# Mutating an antibody Fv against Cas2

The target is the CRISPR-associated endoribonuclease Cas2 from a Planctomycetaceae bacterium: MSVWIAAYDIADDKRRSRVASVLLRLGQRIQDSVFVLHLEPEDLPALRLELGAELARDDLFDLYPVDQRGHRSQWRWQRPIDEYNPVIDLD

The starting Fv is: VH: EVQLVESGGGLVQPGGSLRLSCAASGLTLSYYAMSWVRQAPGKGLEWVSVFYNGGQTYNADSVKGRFTISRDNSKNTLYLQMNSLRAEDTAVYYCARIRLFNSFDVWGQGTTVTVSS VL: DIQMTQSPSSLSASVGDRVTITCRASQSIRIMLNWYQQKPGKAPKLLIYAASTLQSGVPSRFSGSGSGTDFTLTISSLQPEDFAIYYCQEGDTDSNTYTFGPGTKVDIK

Modelled complex:
């Protein structure tokens, strides 16, 4: 299991909703267009295929891996959260 | 090692209520969309309800207004509150994880709900 | 909502036979079609997602094809353990529903 940051800029409302729907199955929204994903190594090719079916030529989509050192160094300004909260938990 | 274990099924009269539980081990429920799927005796699979990570929930038309899906992250447990039960709700209820292409890739063994007078 | 049909409703075949099961969606679901196997008394098991992608651990004799509205599950050489009911399921992202086909029962002679 590895942690990724997904970020997008999609003008079309329907395509943006579809992309968000894909990402909500695999992780948590942390900003309007930014998600933390929890992926296994074999998930990446299939995820790219599913996102490719939703994205258009002018859409922007980025994936960045977060290794454990980077994860432990994270800094966040967030609303108060519960003791164990799925909004932002990068383990 | 990844397991979903449903519980809370049983015999109930029409109009009654039950709450089903799905306890997860080997996976963190709050990372994934989760669903209930049911199967009436001798019948096919029927999707019942989904809980998305953002807290959005959706129900099949056949249970809308009667069933409520919820999640307790501290207990790593998914719930289905079933009210106003009818004979046609008699089924095995499965808890499942939703992943790529809206597929159900992990399933519990199911819990049986019987609604009869 | 998207309606799913399957054909045939049941079939009998011999070990070694090539078996083909079809699934039809009432509107295009692109490649958002998943296949499941269910044996008596067991939970369903995901076989294929995205119309043609084999789930990890599934034998290579299973394959899927199709897009749009018409999809096919093929078992290239039927084995005794393939006695089961097979379901298709739409994964369309526009709806917030998850419709299964009615199932195809495969009996081995």

The site is largely helical. It has a basic side (K14, R18, R25), an acidic side (D43, E50, E54) and a nonpolar patch (L26, A46, L47, L49), with M1, G27, Q28 and H38 alongside. CDR-H3 lies against the nonpolar patch and R25, CDR-H1 and CDR-H2 meet the region around G27, and the VL loops face R18 and E54.

Antibody residues are labelled VH or VL and numbered sequentially along each chain; unlabelled residues belong to Cas2. Each step is compared with the parent, the best design up to that point. All structures and binding outcomes here are computed, and none has been measured.

## 1. VH G54L + VL Y49H

With VH G54L + VL Y49H, the Fv is expected to be a much weaker binder. In the parent, VH G54 in CDR-H2 only grazes L24, and the framework residue VL Y49 rests on A46. The mutant has no reliable pose to inspect. Leucine may strain a turn that suits glycine, or histidine may cover A46 poorly, but the effects cannot be separated. The parent stays.

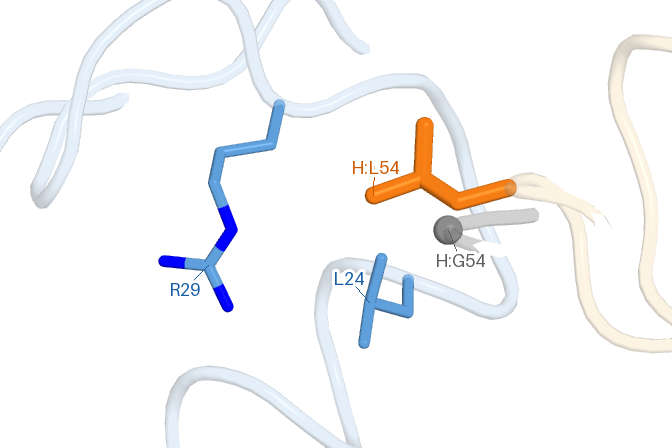
VH G54L near L24 and R29, with the old side chain gray, the new one orange and target residues blue. The close-ups each come from a single predicted structure, whose polar contacts are dashed; the text goes by what most predictions agree on, which may be fewer bonds.

## 2. VH S30L + VL T93Y

VH S30L + VL T93Y leaves the modelled interface about as good as before. In CDR-H1, VH L30 loses the backbone hydrogen bond to Q28 and just brushes E83. In CDR-L3, VL Y93 gives up threonine's bond to E54, lies across S21, V22, R25 and E50, and hydrogen-bonds to E50.

Elsewhere, VH Y52 and VL Y98 gain bonds to R25, while VH N53 loses its bond to G27, VH R99 its bond to R25, and VL Y49 its packing on A46. Gains and losses may cancel, and neither mutation is kept.

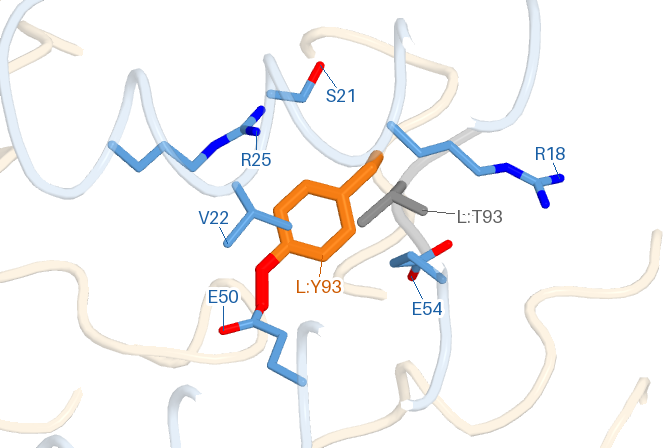
VL T93Y with R18, S21, V22, R25, E50 and E54.

## 3. VL T93I

VL T93I makes little difference to predicted binding. Replacing the hydroxyl with hydrocarbon trades the E54 hydrogen bond for packing on R18 and E54. The backbone bond from VH R99 to R25 also goes, as does the bond from VL R30 to the A53 backbone. The exchange looks even, and threonine remains.

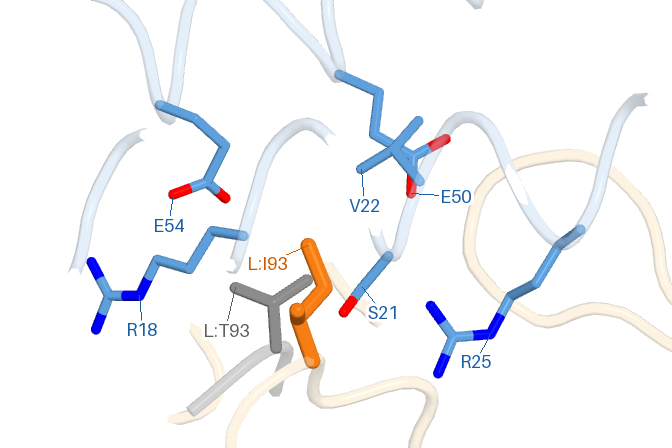
VL T93I among R18, S21, V22, R25, E50 and E54.

## 4. VH Y31N

The modelled interface holds steady with VH Y31N. The CDR-H1 tyrosine packs on H38 and makes a backbone-to-backbone bond with G27; asparagine loses that bond but packs on both M1 and H38. VH Y32 gains a bond to E40, and VH N53 shifts its bond from the backbone of G27 to that of L26. This edge seems able to rearrange around a smaller residue. The mutation is not adopted.

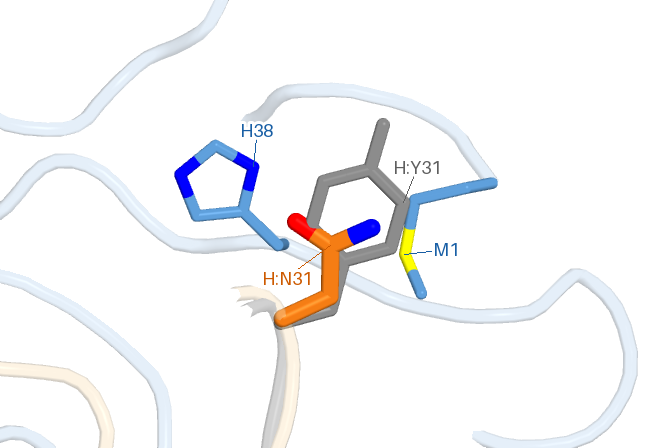
VH Y31N beside M1 and H38, with the old binder laid onto the new pose.

## 5. VL D94I

After VL D94I, the Fv is expected to bind about as well as the parent. The CDR-L3 aspartate forms salt bridges with K14 and R18, whereas isoleucine simply packs on R18. Exposed ion pairs often contribute little because water competes for both partners, which could explain why packing can replace them. Aspartate is retained.

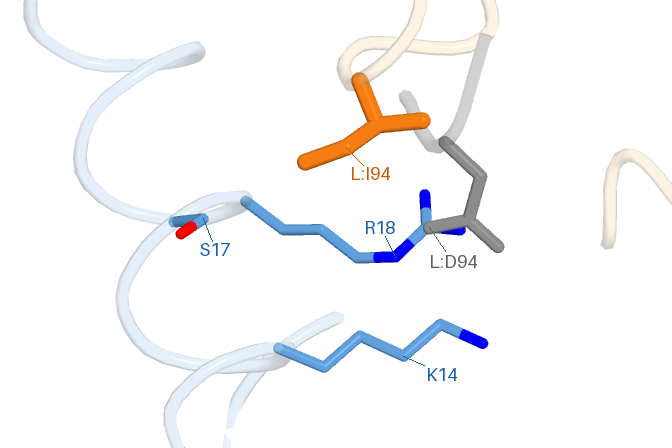
VL D94I with K14, S17 and R18.

## 6. VH Y32F + VL M32Y

The modelled interface improves with VH Y32F + VL M32Y. In CDR-H1, VH F32 packs on M1 just as tyrosine does. The visible change is in CDR-L1, where VL M32 hardly reaches A53 and E54, but VL Y32 packs on E50 and hydrogen-bonds to E50 and E54. Tyrosine suits glutamates, offering a ring for their methylenes and a hydroxyl for their carboxylates. This step alone cannot assign the gain to either mutation, and both enter the new parent.

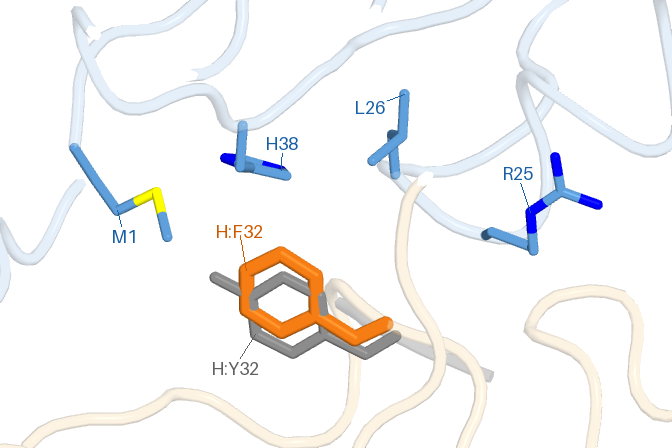
VH Y32F with M1, R25, L26 and H38.

## 7. VH N53R + VH N102Y

VH N53R + VH N102Y is expected to give a weaker binder. In this parent, VH N53 bonds to the backbones of L24 and G27. Arginine keeps a backbone bond with L24 and the packing on G27, but loses the G27 bond and reaches on to bond with H38 and the V36 backbone. In CDR-H3, VH Y102 still packs on R25 but lacks asparagine's hydrogen bond to it. The short amides may fit better than the larger replacements, though either mutation could be responsible. Both are discarded.

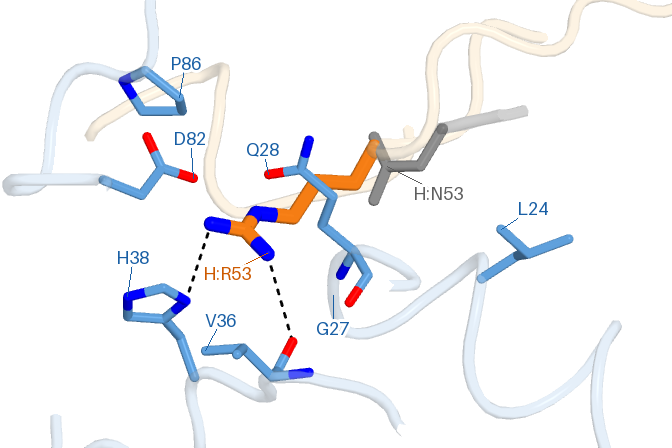
VH N53R with L24, G27, Q28, V36, H38, D82 and P86.

## 8. VL Y32I

Predicted binding is essentially unchanged by VL Y32I. Isoleucine makes no persistent contact with Cas2, so the tyrosine's interactions with E50 and E54 disappear. Meanwhile VH R99 gains a bond to the H38 backbone, VL T93 packs on R18, and VH N102 stops packing on R25. Either these shifts compensate or the glutamate bonds matter less than their appearance suggests. The parent keeps tyrosine.

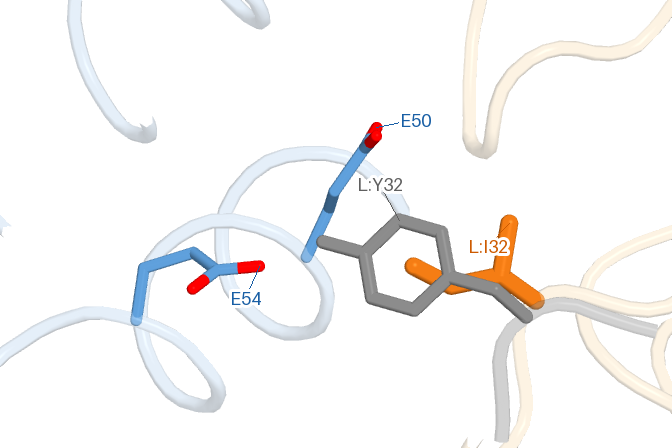
VL Y32I opposite E50 and E54.

## 9. VL R30Y

With VL R30Y, the modelled interface neither improves nor deteriorates appreciably. The CDR-L1 arginine forms a salt bridge with E54 but also sits near the positive R18. Tyrosine removes both attraction and repulsion, plausibly an even trade, and packs on A53. VL I31 gains packing on L49, while VL Y32 loses its bond to E50. Arginine stays.

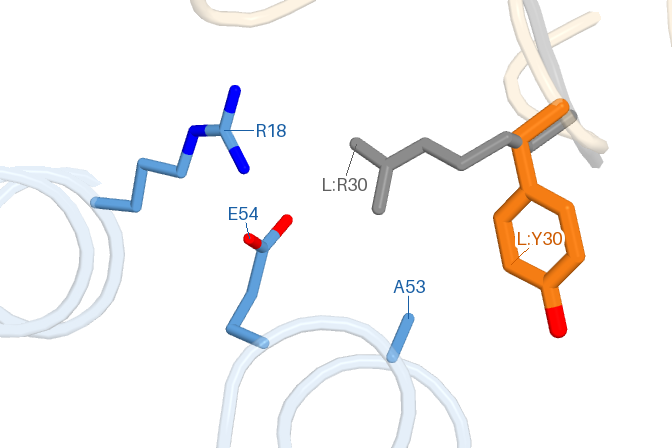
VL R30Y near R18, A53 and E54.

## 10. VH L100F

VH L100F is expected to make a much stronger binder. At this CDR-H3 position, leucine and phenylalanine pack on the same residues: L26, D43, A46 and L47. The broader ring probably fills this mostly nonpolar hollow more completely. The gain comes despite the loss of VH I98 packing on R25, the VH R99 backbone bond to R25, and the VL D94 salt bridge with K14. This mutant becomes the parent.

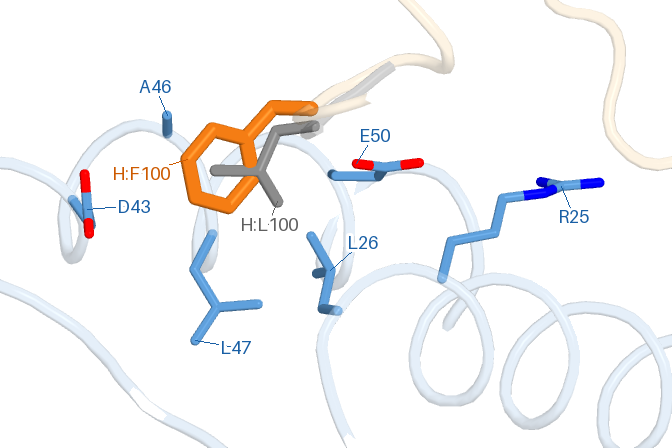
VH L100F with R25, L26, D43, A46, L47 and E50.

## 11. VH F100K + VH F101R

Under VH F100K + VH F101R, the modelled interface deteriorates sharply. In the parent, VH F100 occupies the hollow, while VH F101 packs on L49 and E50 and bonds to E50 through its backbone. No convincing pose emerges for the mutant. Positive charges might seem to complement D43 and E50, but they are costly to bury against leucines, and losing both rings probably removes the core of the interface. Both phenylalanines are retained.

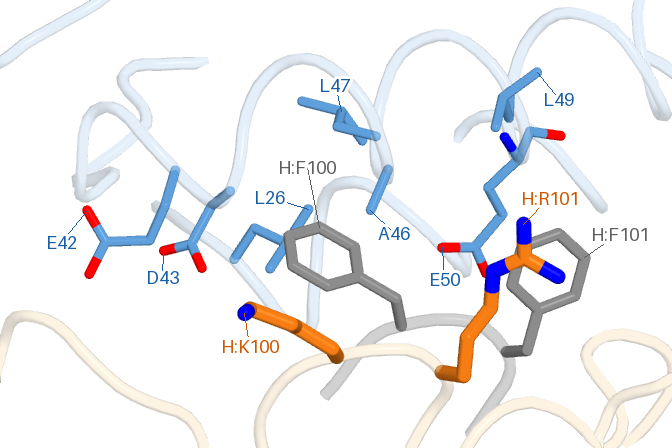
VH F100K + VH F101R with L26, E42, D43, A46, L47, L49 and E50.

## 12. VH F100V

VH F100V is expected to be a far weaker binder. Valine touches only A46, falling short of L26, D43 and L47. Hydrophobicity alone is evidently not enough: the predictions for valine, leucine and phenylalanine suggest that the side chain must also be large enough to fill the hollow. The parent is unchanged.

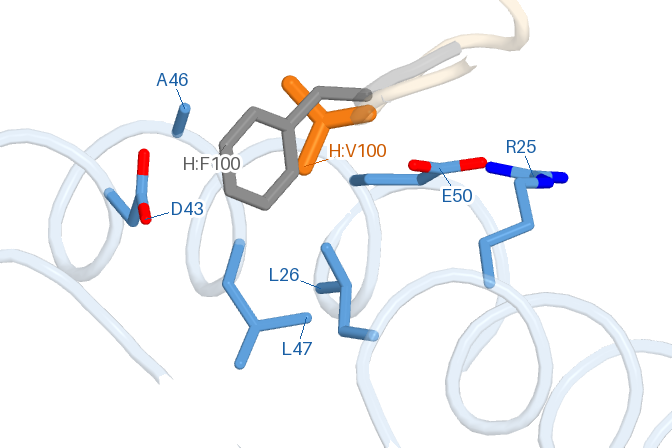
VH F100V with R25, L26, D43, A46, L47 and E50.

## 13. VH F32Y

The reversion VH F32Y has little effect on the modelled interface. Phenylalanine packs on M1, whereas tyrosine makes only a glancing contact. This hints that VL M32Y supplied the gain in step 6, but the background now differs, and step 8 shows that VL Y32 is replaceable, so the credit remains uncertain. VH F32 stays.

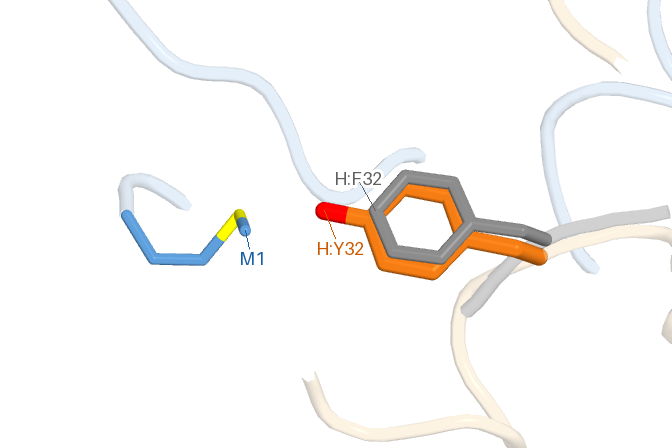
VH F32Y beside M1.

## 14. VL Y49F

For VL Y49F, expected binding is on a par with the parent. Both rings pack on A46, so the hydroxyl appears dispensable at this framework position. The VL D94 salt bridge with K14 returns without an evident benefit, and the mutation is not carried forward.

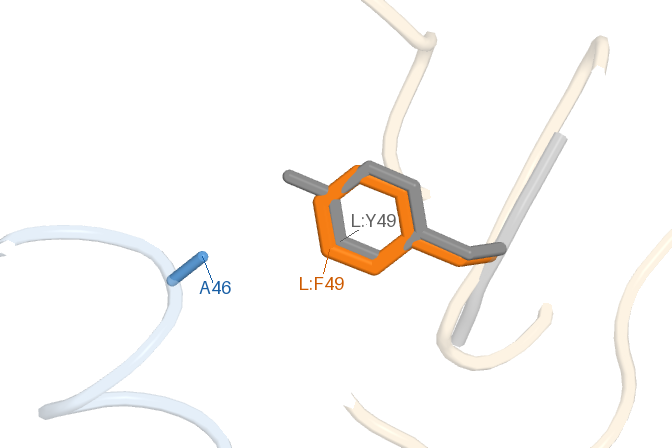
VL Y49F beside A46.

## 15. VH A33R

The modelled interface deteriorates with VH A33R. The small CDR-H1 alanine packs on R25; arginine does too, but brings a like charge close to it. VH Y52 loses its packing on R25, and VH N53 its packing on G27. Repulsion and crowding probably outweigh the bonds gained between VH N53 and L24, VH R99 and R25, and VL D94 and K14. Alanine is kept.

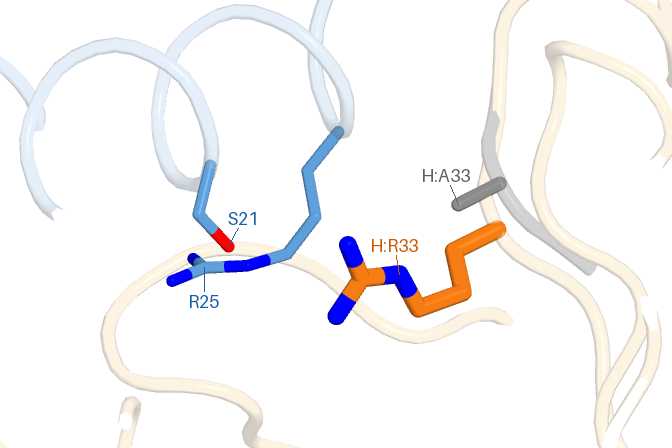
VH A33R with S21 and R25.

## 16. VL T93I

On the current parent, VL T93I is expected to yield a stronger binder. Threonine here only skims R18, R25 and E54, while isoleucine packs on R18 and E54, presumably along their aliphatic portions. In step 3 the same mutation cost a hydrogen bond to E54 and bonds elsewhere. That E54 bond is already absent, so the packing may now be a net gain. VL I93 joins the parent.

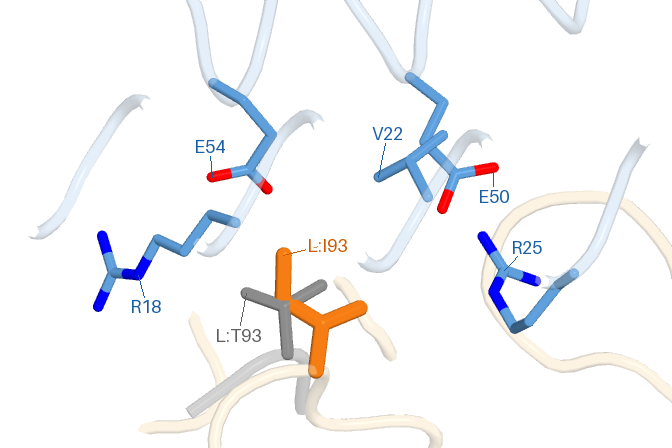
VL T93I among R18, V22, R25, E50 and E54.

## 17. VH Y52I

VH Y52I leaves predicted binding roughly where it was. The CDR-H2 tyrosine packs on R25, whereas isoleucine packs on L24. VH S30 bonds to Q28, VH N53 bonds to the L24 backbone and VH R99 packs on L26, but VL I93 loses its packing on E54. Contacts seem to be redistributed without net benefit, so tyrosine remains.

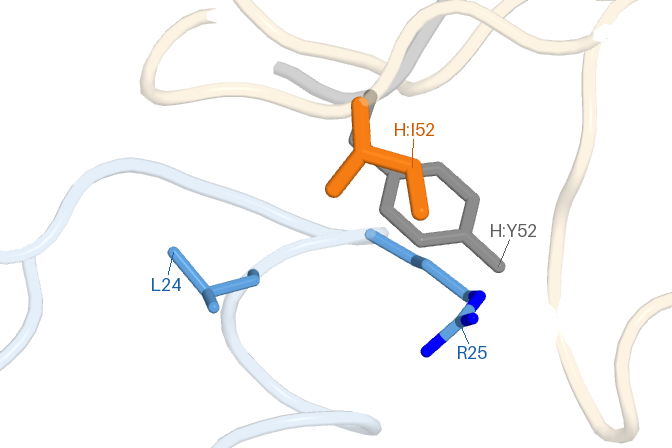
VH Y52I with L24 and R25.

## The resulting Fv

The best design is the parent from step 16, carrying VH Y32F + VH L100F + VL M32Y + VL T93I. It has a confidently modelled interface and is expected to be a much stronger binder than the starting Fv.

Its sequence is: VH: EVQLVESGGGLVQPGGSLRLSCAASGLTLSYFAMSWVRQAPGKGLEWVSVFYNGGQTYNADSVKGRFTISRDNSKNTLYLQMNSLRAEDTAVYYCARIRFFNSFDVWGQGTTVTVSS VL: DIQMTQSPSSLSASVGDRVTITCRASQSIRIYLNWYQQKPGKAPKLLIYAASTLQSGVPSRFSGSGSGTDFTLTISSLQPEDFAIYYCQEGDIDSNTYTFGPGTKVDIK

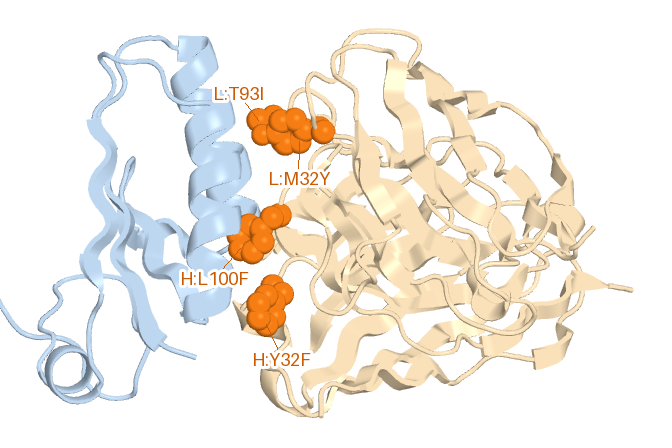
The whole final complex, with the target pale blue, the binder pale orange and side chains that differ from the start as orange spheres.

## What this target wants

Above all, the predictions favor a large aromatic side chain at VH 100, against L26, D43, A46 and L47, with VH F101 beside it on L49 and E50. Avoid shrinking VH 100 or making this pair basic.

Around R25, they favor the small VH A33 over arginine, whose charge and bulk both seem unwelcome. The amides VH N53 and VH N102 bond to the G27 backbone and R25, and are preferred to the larger pair tried. VH G54 and VL Y49 are likewise safer left alone, although phenylalanine serves at VL 49.

On the light-chain side, the models favor VL I93 against R18 and E54 once the other retained mutations are present. They also favor VL Y32 together with VH F32, though neither proves essential alone. VH 31, VH 52, VL 30 and VL 94 tolerate the substitutions tried, even when a salt bridge is lost. Overall, predicted binding responds more to well-fitted nonpolar packing than to added polar bonds.